# Design review: a 71-residue minibinder against a VWFA domain-containing protein

The target is a VWFA domain-containing protein, and the binder is a small helical protein of 71 residues. Every structure and every verdict on binding below is computed, not measured. Each mutant is compared with the template, meaning the best design so far, and becomes the template only if its computed binding goes up.

Target sequence: MKKNLTELVFILDRSGSMQGLEGDTIGGFNAMLEKQKKEPGEAFVSTVLFDDHAEILHDRVKVEEVRPITDAEYYVRGCTALLDAIGGAIRHIGNIHKYARSEDVPEHTLFVITTDGMENASRRYSAQEVKQMIQRQKEKYGWEFLFLGANIDAVQTAGHLGITPDRAVNYHSDSMGTRLNYETVSQAVSTVRCSAPLDEHWKDAIEEDFQNRKR

Starting binder sequence: SDEERELREDLADDFRWFRNLARRPPDEGESEPRREFLRQFAEKFEEKVRRLAPFDPEFARAVLAFIRRFR

Co-folded model of the target and the binder:
């Protein structure tokens, strides 16, 4: 494995339910990446946008070379092909690591999955297949998966995908919740990049906000 | 056998994935890492495919012909 190299995979919901959150999503994601560019060590960034389909926006781009996204790349439409986005990304990154020289495999791999709706459009991967893929990568290779969900039971949904409750969080799908997600994710990414353990408190700010505005 | 069938299916799936990857034009920031990875894939995949060749020589021959250009 290559020390001080992290594989970052962001799976971002751009389905129709994200309407009105484009600016906060773009701003939050770009601010997070700018913070990550200042961190020591190396990182590859993959960004998958999903609606009816999954689109790879960034494919293992060095973090310092990732340009800010704009509304030309992030625009909302369509349904929610969450399983295809996750399954496709795990297959892609997993095959890259499988066929890379062992000294080139990143020391850390972190998936960050954000959705604000129910799966309803996937055609390639079932929930059971994605669960098996996630469990395999966690158990064999120590991959980490974070799941941030709105308008669904995020803990239950993540559980069906093999993501434990301490790696899942509910958030409010609004401007404040969206900005808080990316601030919180930036801190979690920094923790993983420093080879520090990610405990159940990574999500505390999001959970506090969710509970304080739960009506 | 079930073991041989599973190996062939796994290699066929990985080969389909690789063909799709090889067809994509490189992004500006990915050209050298991508070329190096394609070479690494061809090296490792050839070794795995030669293990399959005794019981599926047609698949092995076709795959080896395709990946040769990346060596």
């Amino acid at each position: 494995m290559k020390k001080n190299l992290t594989e970052l995979v962001f799976i971002l919901d751009r389905s129709g339910s994200m309407q009105g959150l484009e600016g906060d999503t773009i701003g939050g994601f770009n601010a997070m990446l700018e913070k990550q560019k200042k961190e020591p060590g190396e990182a590859f960034v993959s960004t998958v946008l999903f609606d009816d389909h999954a689109e790879i926006l960034h494919d293992r781009v060095k973090v310092e070379e990732v340009r800010p996204i704009t509304d030309a790349e992030y625009y909302v439409r369509g349904c929610t092909a969450l399983l295809d986005a996750i399954g496709g990304a795990i297959r892609h990154i997993g095959n890259i690591h499988k066929y890379a020289r062992s000294e080139d495999v990143p020391e850390h791999t972190l998936f960050v999955i954000t959705t604000d709706g129910m799966e309803n459009a996937s055609r390639r991967y079932s929930a059971q297949e994605v669960k098996q893929m996630i469990q395999r990568q966690k158990e064999k290779y120590g991959w980490e998966f974070l799941f941030l969900g709105a308008n669904i039971d995020a803990v239950q949904t993540a559980g069906h995908l093999g993501i434990t409750p301490d790696r899942a969080v509910n958030y409010h799908s609004d401007s404040m919740g969206t900005r808080l997600n990316y601030e919180t994710v930036s801190q979690a990414v920094s923790t993983v990049r420093c080879s520090a353990p990610l405990d159940e408190h990574w999500k505390d700010a999001i959970e506090e906000d969710f509970q304080n505005r739960k009506r | 056998s079930d073991e041989e069938r599973e190996l062939r299916e796994d290699l066929a799936d990985d080969f389909r994935w690789f063909r799709n990857l090889a067809r994509r034009p490189p992004d500006e920031g990915e050209s050298e890492p991508r070329r190096e990875f394609l070479r690494q894939f061809a090296e490792k995949f050839e070794e795995k495919v030669r293990r399959l060749a005794p019981f599926d020589p047609e698949f092995a021959r076709a795959v080896l012909a395709f990946i040769r250009r990346f060596r």

In the starting model, the binder lays its first two helices against a target helix and the loop after it. From binder helix 1, Asp14 forms a salt bridge with target Lys98 and hydrogen-bonds to target Tyr99, while Trp17 packs on target His92, Asn95 and Ile96 and hydrogen-bonds to His92. From binder helix 2, Phe37, Phe41, Lys44, Phe45 and Lys48 gather around target Tyr99. Binder Gln40 and Glu36 reach target Arg101 in the loop. Off to one side, binder Arg24, in the loop between the helices, forms a salt bridge with Asp59 on a target strand.

1. Mutant D14K/E30N is a far poorer predicted binder than the template, which stays as it is. Asp14 in helix 1 holds target Lys98 by a salt bridge and also touches Tyr99; Glu30, at the start of helix 2, has no steady target contact. The mutant's predicted placement is too uncertain to read new contacts from. A likely reason is charge: Lys14 would repel Lys98 where Asp14 attracts it.

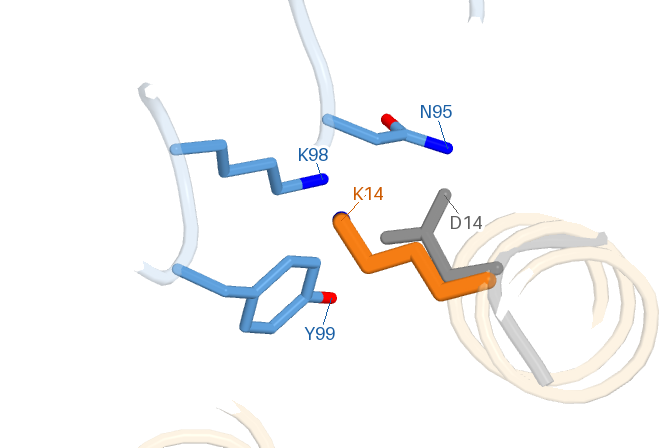
D14K, with the mutant laid onto the earlier design's pose, near target Asn95, Lys98 and Tyr99; old side chain gray, new one orange, target residues blue. Each close-up shows one of several predicted models, with close polar atoms joined by dashes; some don't hold up in repeat predictions, and the text doesn't count them.

2. Mutant F41L/F45L sends computed binding down sharply, so the template is kept. Both phenylalanines sit in helix 2 and pack on target Tyr99. With leucine at both positions, the model loses any dependable docking. Leucine is still greasy but has no aromatic ring, which probably matters beside a tyrosine. The two swaps come together, so their shares can't be separated.

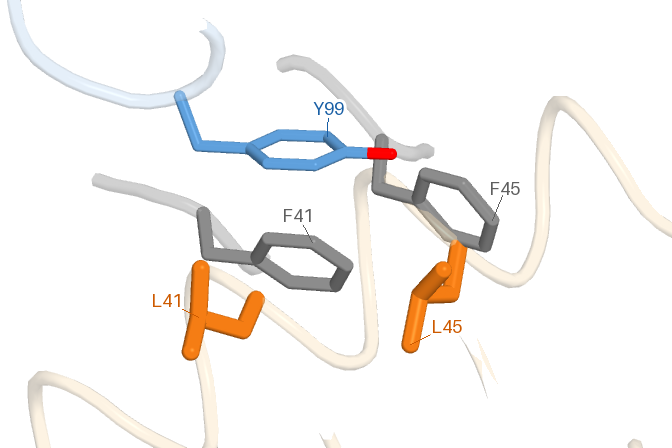
F41L and F45L beside target Tyr99.

3. Mutant E30G/F37H/Q40I is expected to be a weaker binder, and the template stands. All three positions are in helix 2. Phe37 packs on target Ile96 and Tyr99, but His37 keeps neither contact. Gln40 packs on Arg101 and hydrogen-bonds to its backbone; Ile40 packs on Ala100 and Arg101 without the hydrogen bond. Residue 30 touches nothing steadily before or after. The more polar His37 probably suits the greasy Ile96 less well, though the lost hydrogen bond may count too.

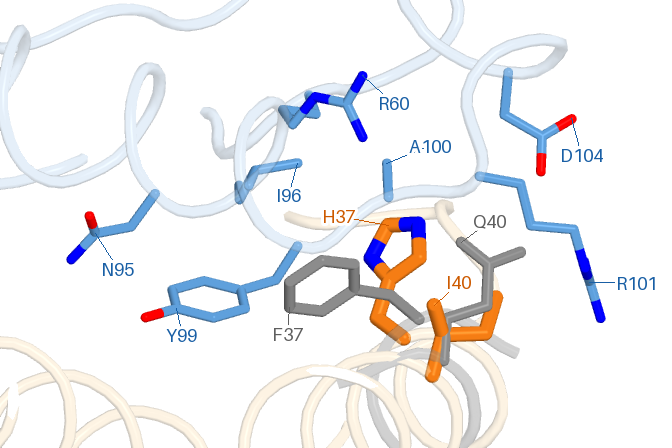
Q40I and F37H, with target residues including Ile96, Tyr99, Ala100 and Arg101.

4. Mutant Q40M/K44R is a poorer predicted binder, and the template is unchanged. Met40 packs on target Ala100 and Arg101 but gives up Gln40's hydrogen bond to the Arg101 backbone. Arg44, also in helix 2, keeps both of Lys44's contacts: packing on Tyr99 and a hydrogen bond to the Ala100 backbone. The visible loss is therefore at residue 40, where methionine can't replace glutamine's polar contact, though K44R isn't cleared by this test.

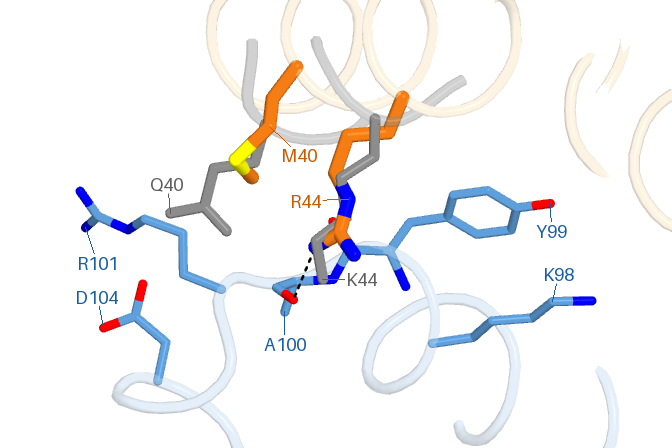
K44R and Q40M, with target residues including Tyr99, Ala100 and Arg101.

5. With Q40Y/F41Y, computed binding goes down by a large margin, and the template remains in place. The swaps are neighbors in helix 2: Gln40 serves target Arg101, and Phe41 packs on Tyr99. No trustworthy arrangement emerges for the mutant, so the fate of either contact is unknown. Tyrosine is much bulkier than glutamine, which may be hard to fit at residue 40, but the pair can't be untangled.

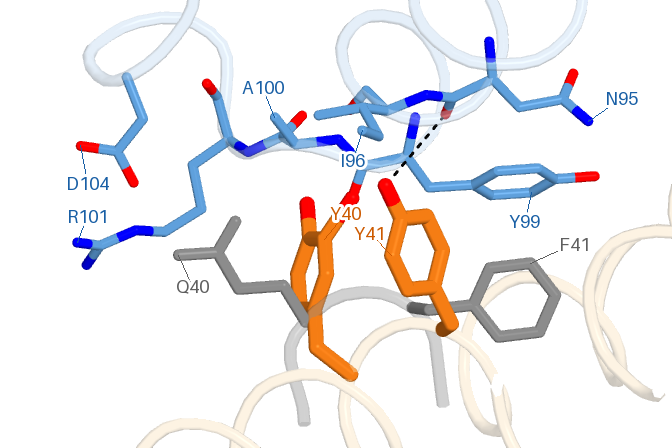
Q40Y and F41Y, with target residues including Tyr99, Ala100 and Arg101.

6. Mutant G29A/F41W is expected to be a much weaker binder, leaving the template as it was. Residue 29, in the binder's loop, has no steady target contact with either side chain. Trp41 still packs on target Tyr99, as Phe41 does, but nearby Phe37 loses its own packing there. The larger tryptophan may crowd its neighbor, although G29A could contribute.

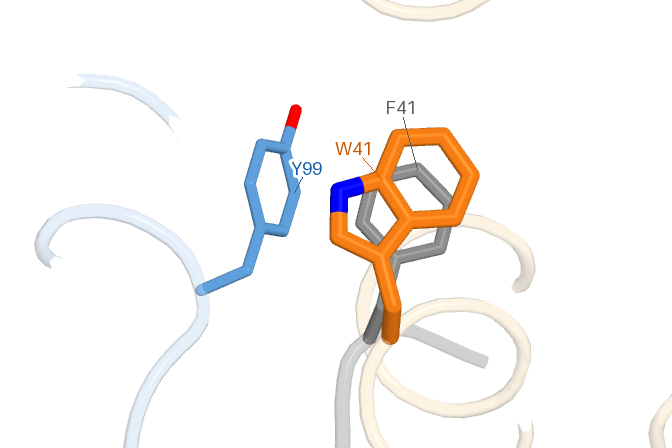
F41W beside target Tyr99.

7. Mutant N20E/P33I is a better predicted binder and becomes the template. Residue 20, in helix 1, has no steady target contact before or after. Residue 33, early in helix 2, goes from no steady contact as proline to packing on target Phe44 and Lys62 as isoleucine, on the strand side of the site. Greasy Ile33 suits Phe44, which plausibly explains the gain, though N20E isn't tested apart from it.

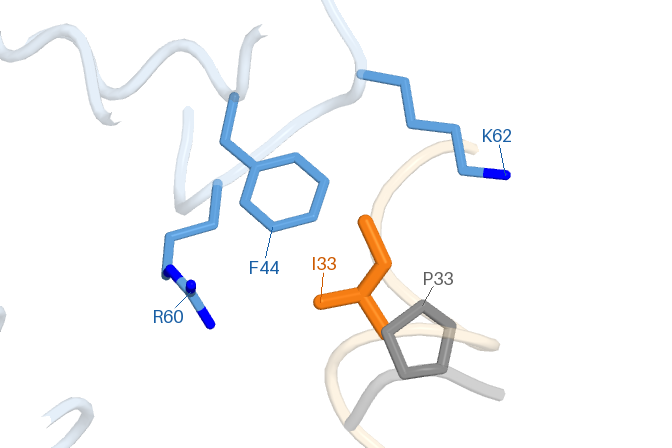
P33I, with target Phe44, Arg60 and Lys62.

8. Mutant W17T/K44Y drops far below the template in computed binding, so the version with Glu20 and Ile33 stays. Trp17 in helix 1 packs on target His92, Asn95 and Ile96 and hydrogen-bonds to His92; Lys44 in helix 2 packs on Tyr99. The mutant has no reliable predicted pose. Small Thr17 can't cover the surface that tryptophan does, a likely cause, but K44Y shares the blame.

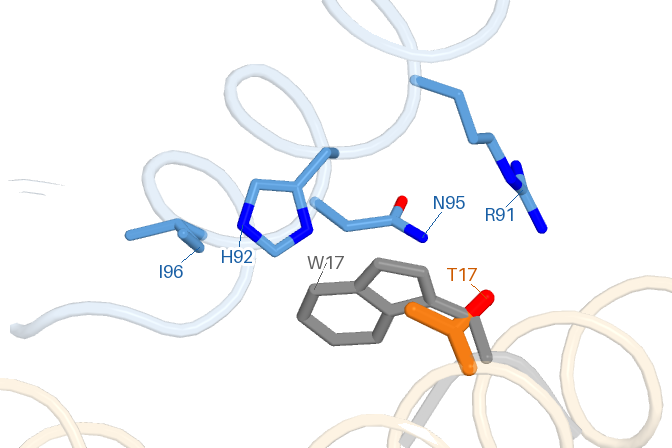
W17T, with the mutant laid onto the earlier design's pose, near target Arg91, His92, Asn95 and Ile96.

9. With D10E/K48L/F66Y, computed binding goes up, and this mutant is the new template. In helix 1, Asp10 has no steady target contact, whereas Glu10 forms a salt bridge with target Lys98. In helix 2, Leu48 only grazes Tyr99, where Lys48 packs on it. Residue 66, in helix 3, has no steady contact in either form. The longer acid at residue 10 offers the clearest explanation, but no swap is isolated.

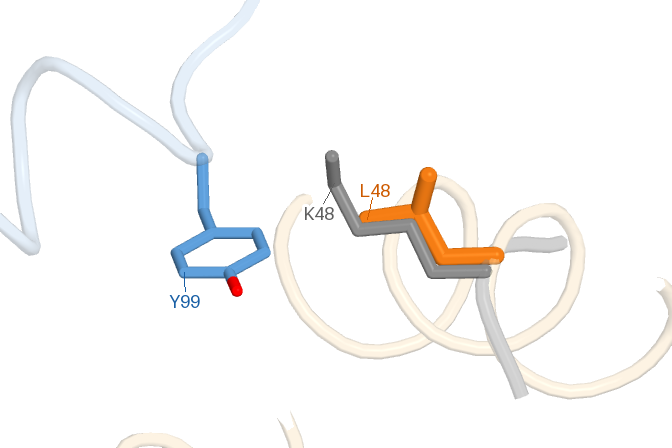
K48L beside target Tyr99.

10. Mutant L21Y/L38M leaves computed binding about level, and the template is retained. Leu21 in helix 1 lightly touches target Asp59 and His92; Tyr21 packs on His92. Residue 38 in helix 2 has no steady target contact either way. Meanwhile, binder Arg34 loses its salt bridge with Asp59. The aromatic contact gained and the charge pair lost may roughly cancel.

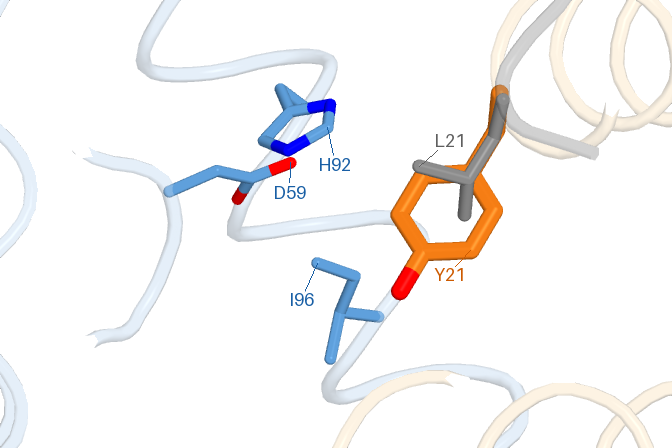
L21Y, with target Asp59, His92 and Ile96.

11. Mutant L21F/E36F is a far poorer predicted binder, so the template holds. Phe21 packs on target His92 and the Arg34–Asp59 salt bridge is lost, much as with Tyr21 before. In helix 2, Glu36 sits near target Asp104, an unfavorable pairing of like charges, yet Phe36 packing on Asp104 brings no predicted benefit. A greasy ring against a charged residue is a poor match, which makes E36F the likelier culprit, not a proven one.

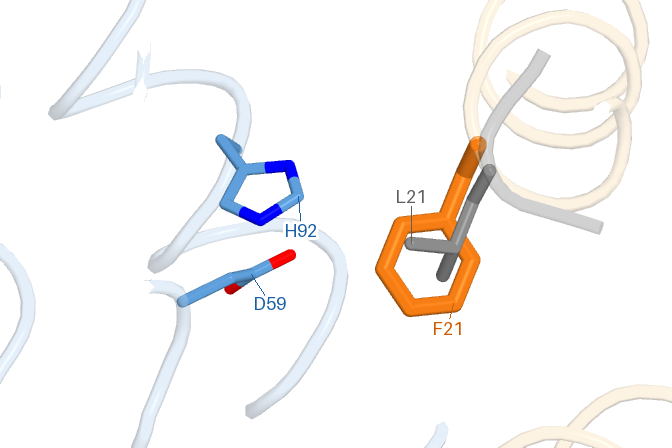
L21F, with target Asp59 and His92.

12. Mutant E10L/E30Q/R34E is expected to be a much weaker binder, and the template carries on. Leu10 loses the salt bridge with target Lys98. Glu30, which in this template hydrogen-bonds to the Asp59 backbone and packs on Asp59 and Val61, gives way to a glutamine without steady contact. Arg34's salt bridge with Asp59 also goes. Glu34 has the same charge as Asp59, so repulsion probably contributes, along with the other losses.

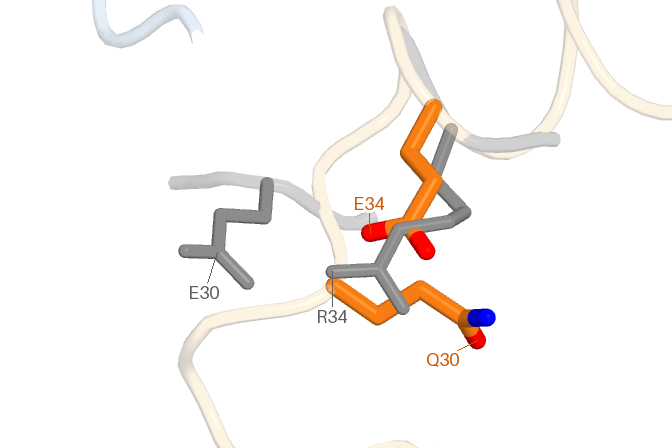
E30Q and R34E, with the old binder laid onto the new pose; no target residue is close enough to be drawn.

13. For E28D/E36L/F45M, computed binding goes down steeply, and the template stays put. Glu28, in the binder's loop, packs on target Arg67 and forms a salt bridge with it; Glu36 lies near Asp104; Phe45 packs on Tyr99. The mutant can't be placed with confidence. Methionine lacks the ring that phenylalanine offers Tyr99, a plausible factor, but the three swaps can't be ranked.

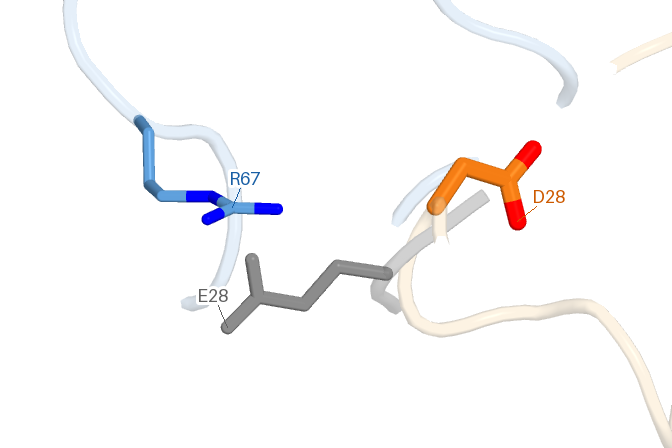
E28D near target Arg67.

14. Mutant E30S/F37L is a poorer predicted binder, and the template is kept. Ser30 only skims the target strand around Asp59 and Val61, without Glu30's hydrogen bond to the Asp59 backbone. Leu37 still packs on Ile96 but no longer on Tyr99. Arg34's salt bridge with Asp59 disappears too, and Lys44 moves its hydrogen bond from the Lys98 backbone to that of Ala100. Both new side chains are smaller, which probably explains the thinner contact.

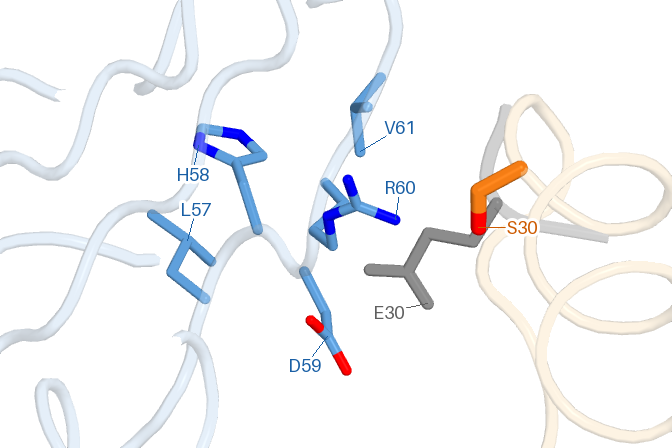
E30S, with target Leu57, His58, Asp59, Arg60 and Val61.

15. Mutant D14L/L21T falls well short of the template in computed binding, so nothing is carried forward. Asp14 pairs with target Lys98 and hydrogen-bonds to Tyr99, while Leu21 lies lightly against Asp59 and His92. The model finds no secure pose for the mutant. Leucine has no charge to offer Lys98, a probable reason, though L21T is a second change in the same helix.

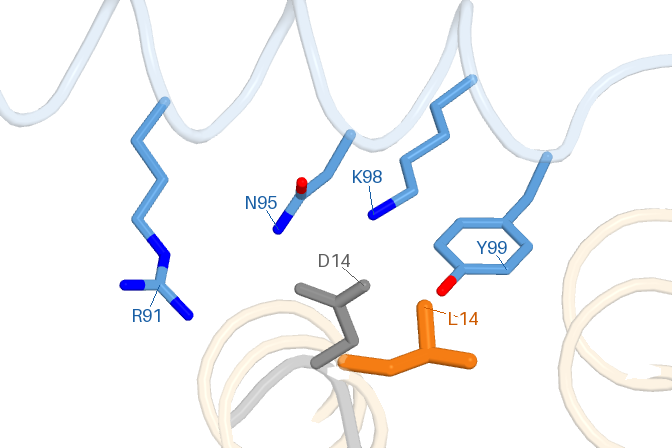
D14L, with the mutant laid onto the earlier design's pose, near target Arg91, Asn95, Lys98 and Tyr99.

16. Mutant D27E/E28V/F41Y is expected to be a weaker binder, and the template is unaltered. In the binder's loop, residue 27 loses a faint touch on target Leu57, and Val28 grazes Val61 and Arg67 where Glu28 forms a salt bridge with Arg67. Tyr41 still packs on Tyr99. The loss of charge at residue 28 is the clearest change, but the other swaps may add to it.

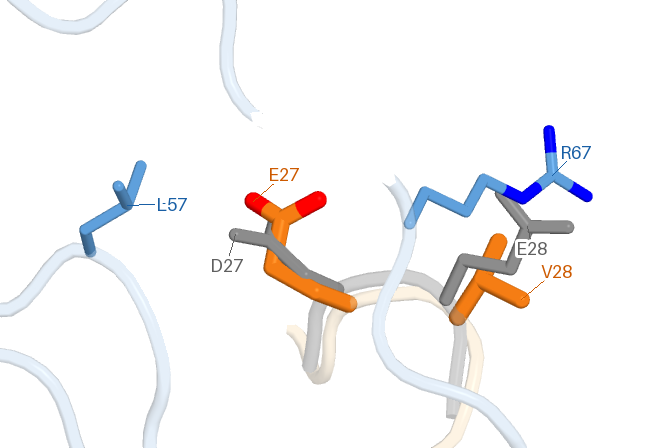
E28V and D27E, with target Leu57 and Arg67.

17. Mutant D27G/R50K is a better predicted binder and takes over as the template. Gly27 gives up the faint touch on target Leu57, and residue 50, in helix 2, has no steady contact before or after. Elsewhere, Ile33 stops packing on Lys62, Glu30 lies near like-charged Asp59, and Arg39 near like-charged Arg101. None of this accounts for the gain; the contacts leave it unexplained.

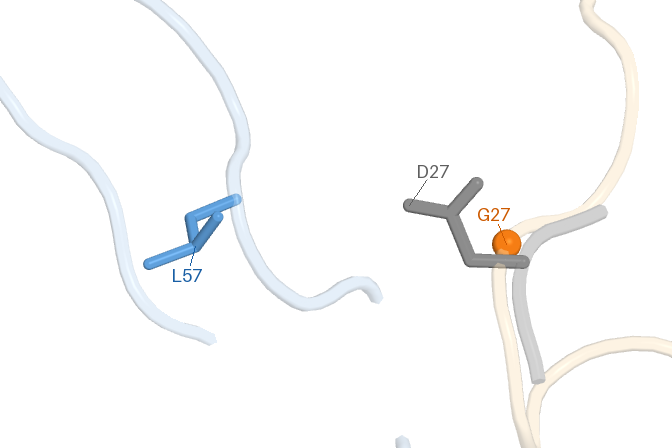
D27G near target Leu57.

18. With I33R/L48K/L64R, computed binding goes down, and the template keeps its place. Arg33 still packs on target Phe44 and hydrogen-bonds to the Arg60 backbone, while Lys48 packs on Tyr99 again. Residue 64, in helix 3, has no steady contact. Against those additions, Glu28 stops packing on Arg67, and Glu30 loses its packing on Asp59 and its hydrogen bond to that backbone. Arginine brings positive charge to a strand that already holds Arg60 and Lys62, a possible reason.

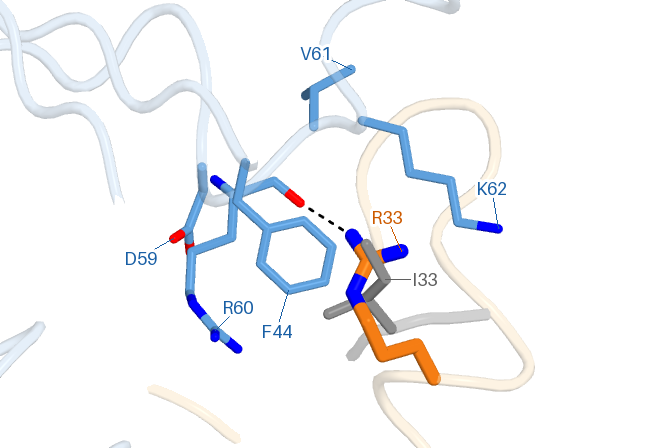
I33R, with target Phe44, Asp59, Arg60, Val61 and Lys62.

The best design overall is therefore D27G/R50K, built on the two earlier improvements. It is a far better predicted binder than the starting design, with a confidently modelled interface.

Final binder sequence: SDEERELREELADDFRWFRELARRPPGEGESEIRREFLRQFAEKFEELVKRLAPFDPEFARAVLAYIRRFR

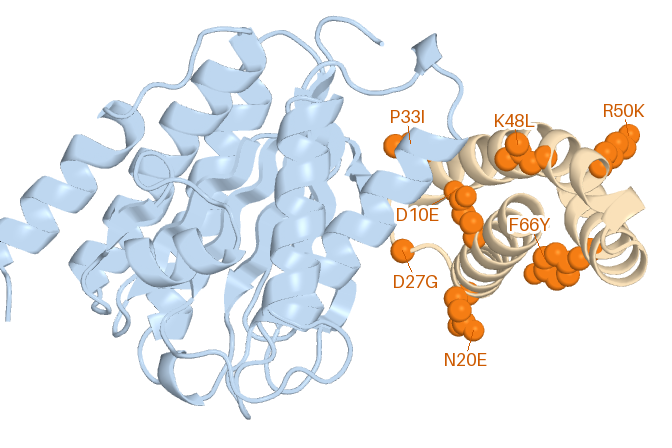
The whole final complex, target pale blue and binder pale orange, with the side chains that differ from the start as orange spheres.

What this target wants, as far as the predictions go, is a binder with distinct chemistry for each patch. Every mutant combines swaps, so these lessons describe positions, not proven single effects. Around target Lys98, the predictions favor acids at binder residues 10 and 14: Glu10 arrives with a gain, and lysine or leucine at 14 appears only in mutants that fall far. Residue 17 favors a broad aromatic that covers His92, Asn95 and Ile96.

Around target Tyr99, phenylalanine is favored at 37, 41 and 45. Histidine or leucine at 37, leucine, tyrosine or tryptophan at 41, and leucine or methionine at 45 all appear in weaker predicted binders, even where some packing survives. Beside them, Gln40 looks well matched to Arg101, since isoleucine, methionine and tyrosine there all accompany losses. Leu48 is acceptable despite its light contact.

On the strand side, residue 33 favors a greasy side chain against Phe44, and arginine is a doubtful replacement. Glu28 suits Arg67, Arg34 suits Asp59, and Glu30 appears worth keeping for its reach to the Asp59 backbone. Residue 21 tolerates tyrosine. At 36, glutamate is the safer choice: it pairs with Arg101 in the final model, and both greasy replacements come with large predicted losses.

The things to avoid are positive charge facing Lys98, negative charge facing Asp59 from residue 34, and trading the phenylalanines around Tyr99 for other side chains. Glycine at 27 is worth keeping, but why it helps, or whether R50K does the work, remains open.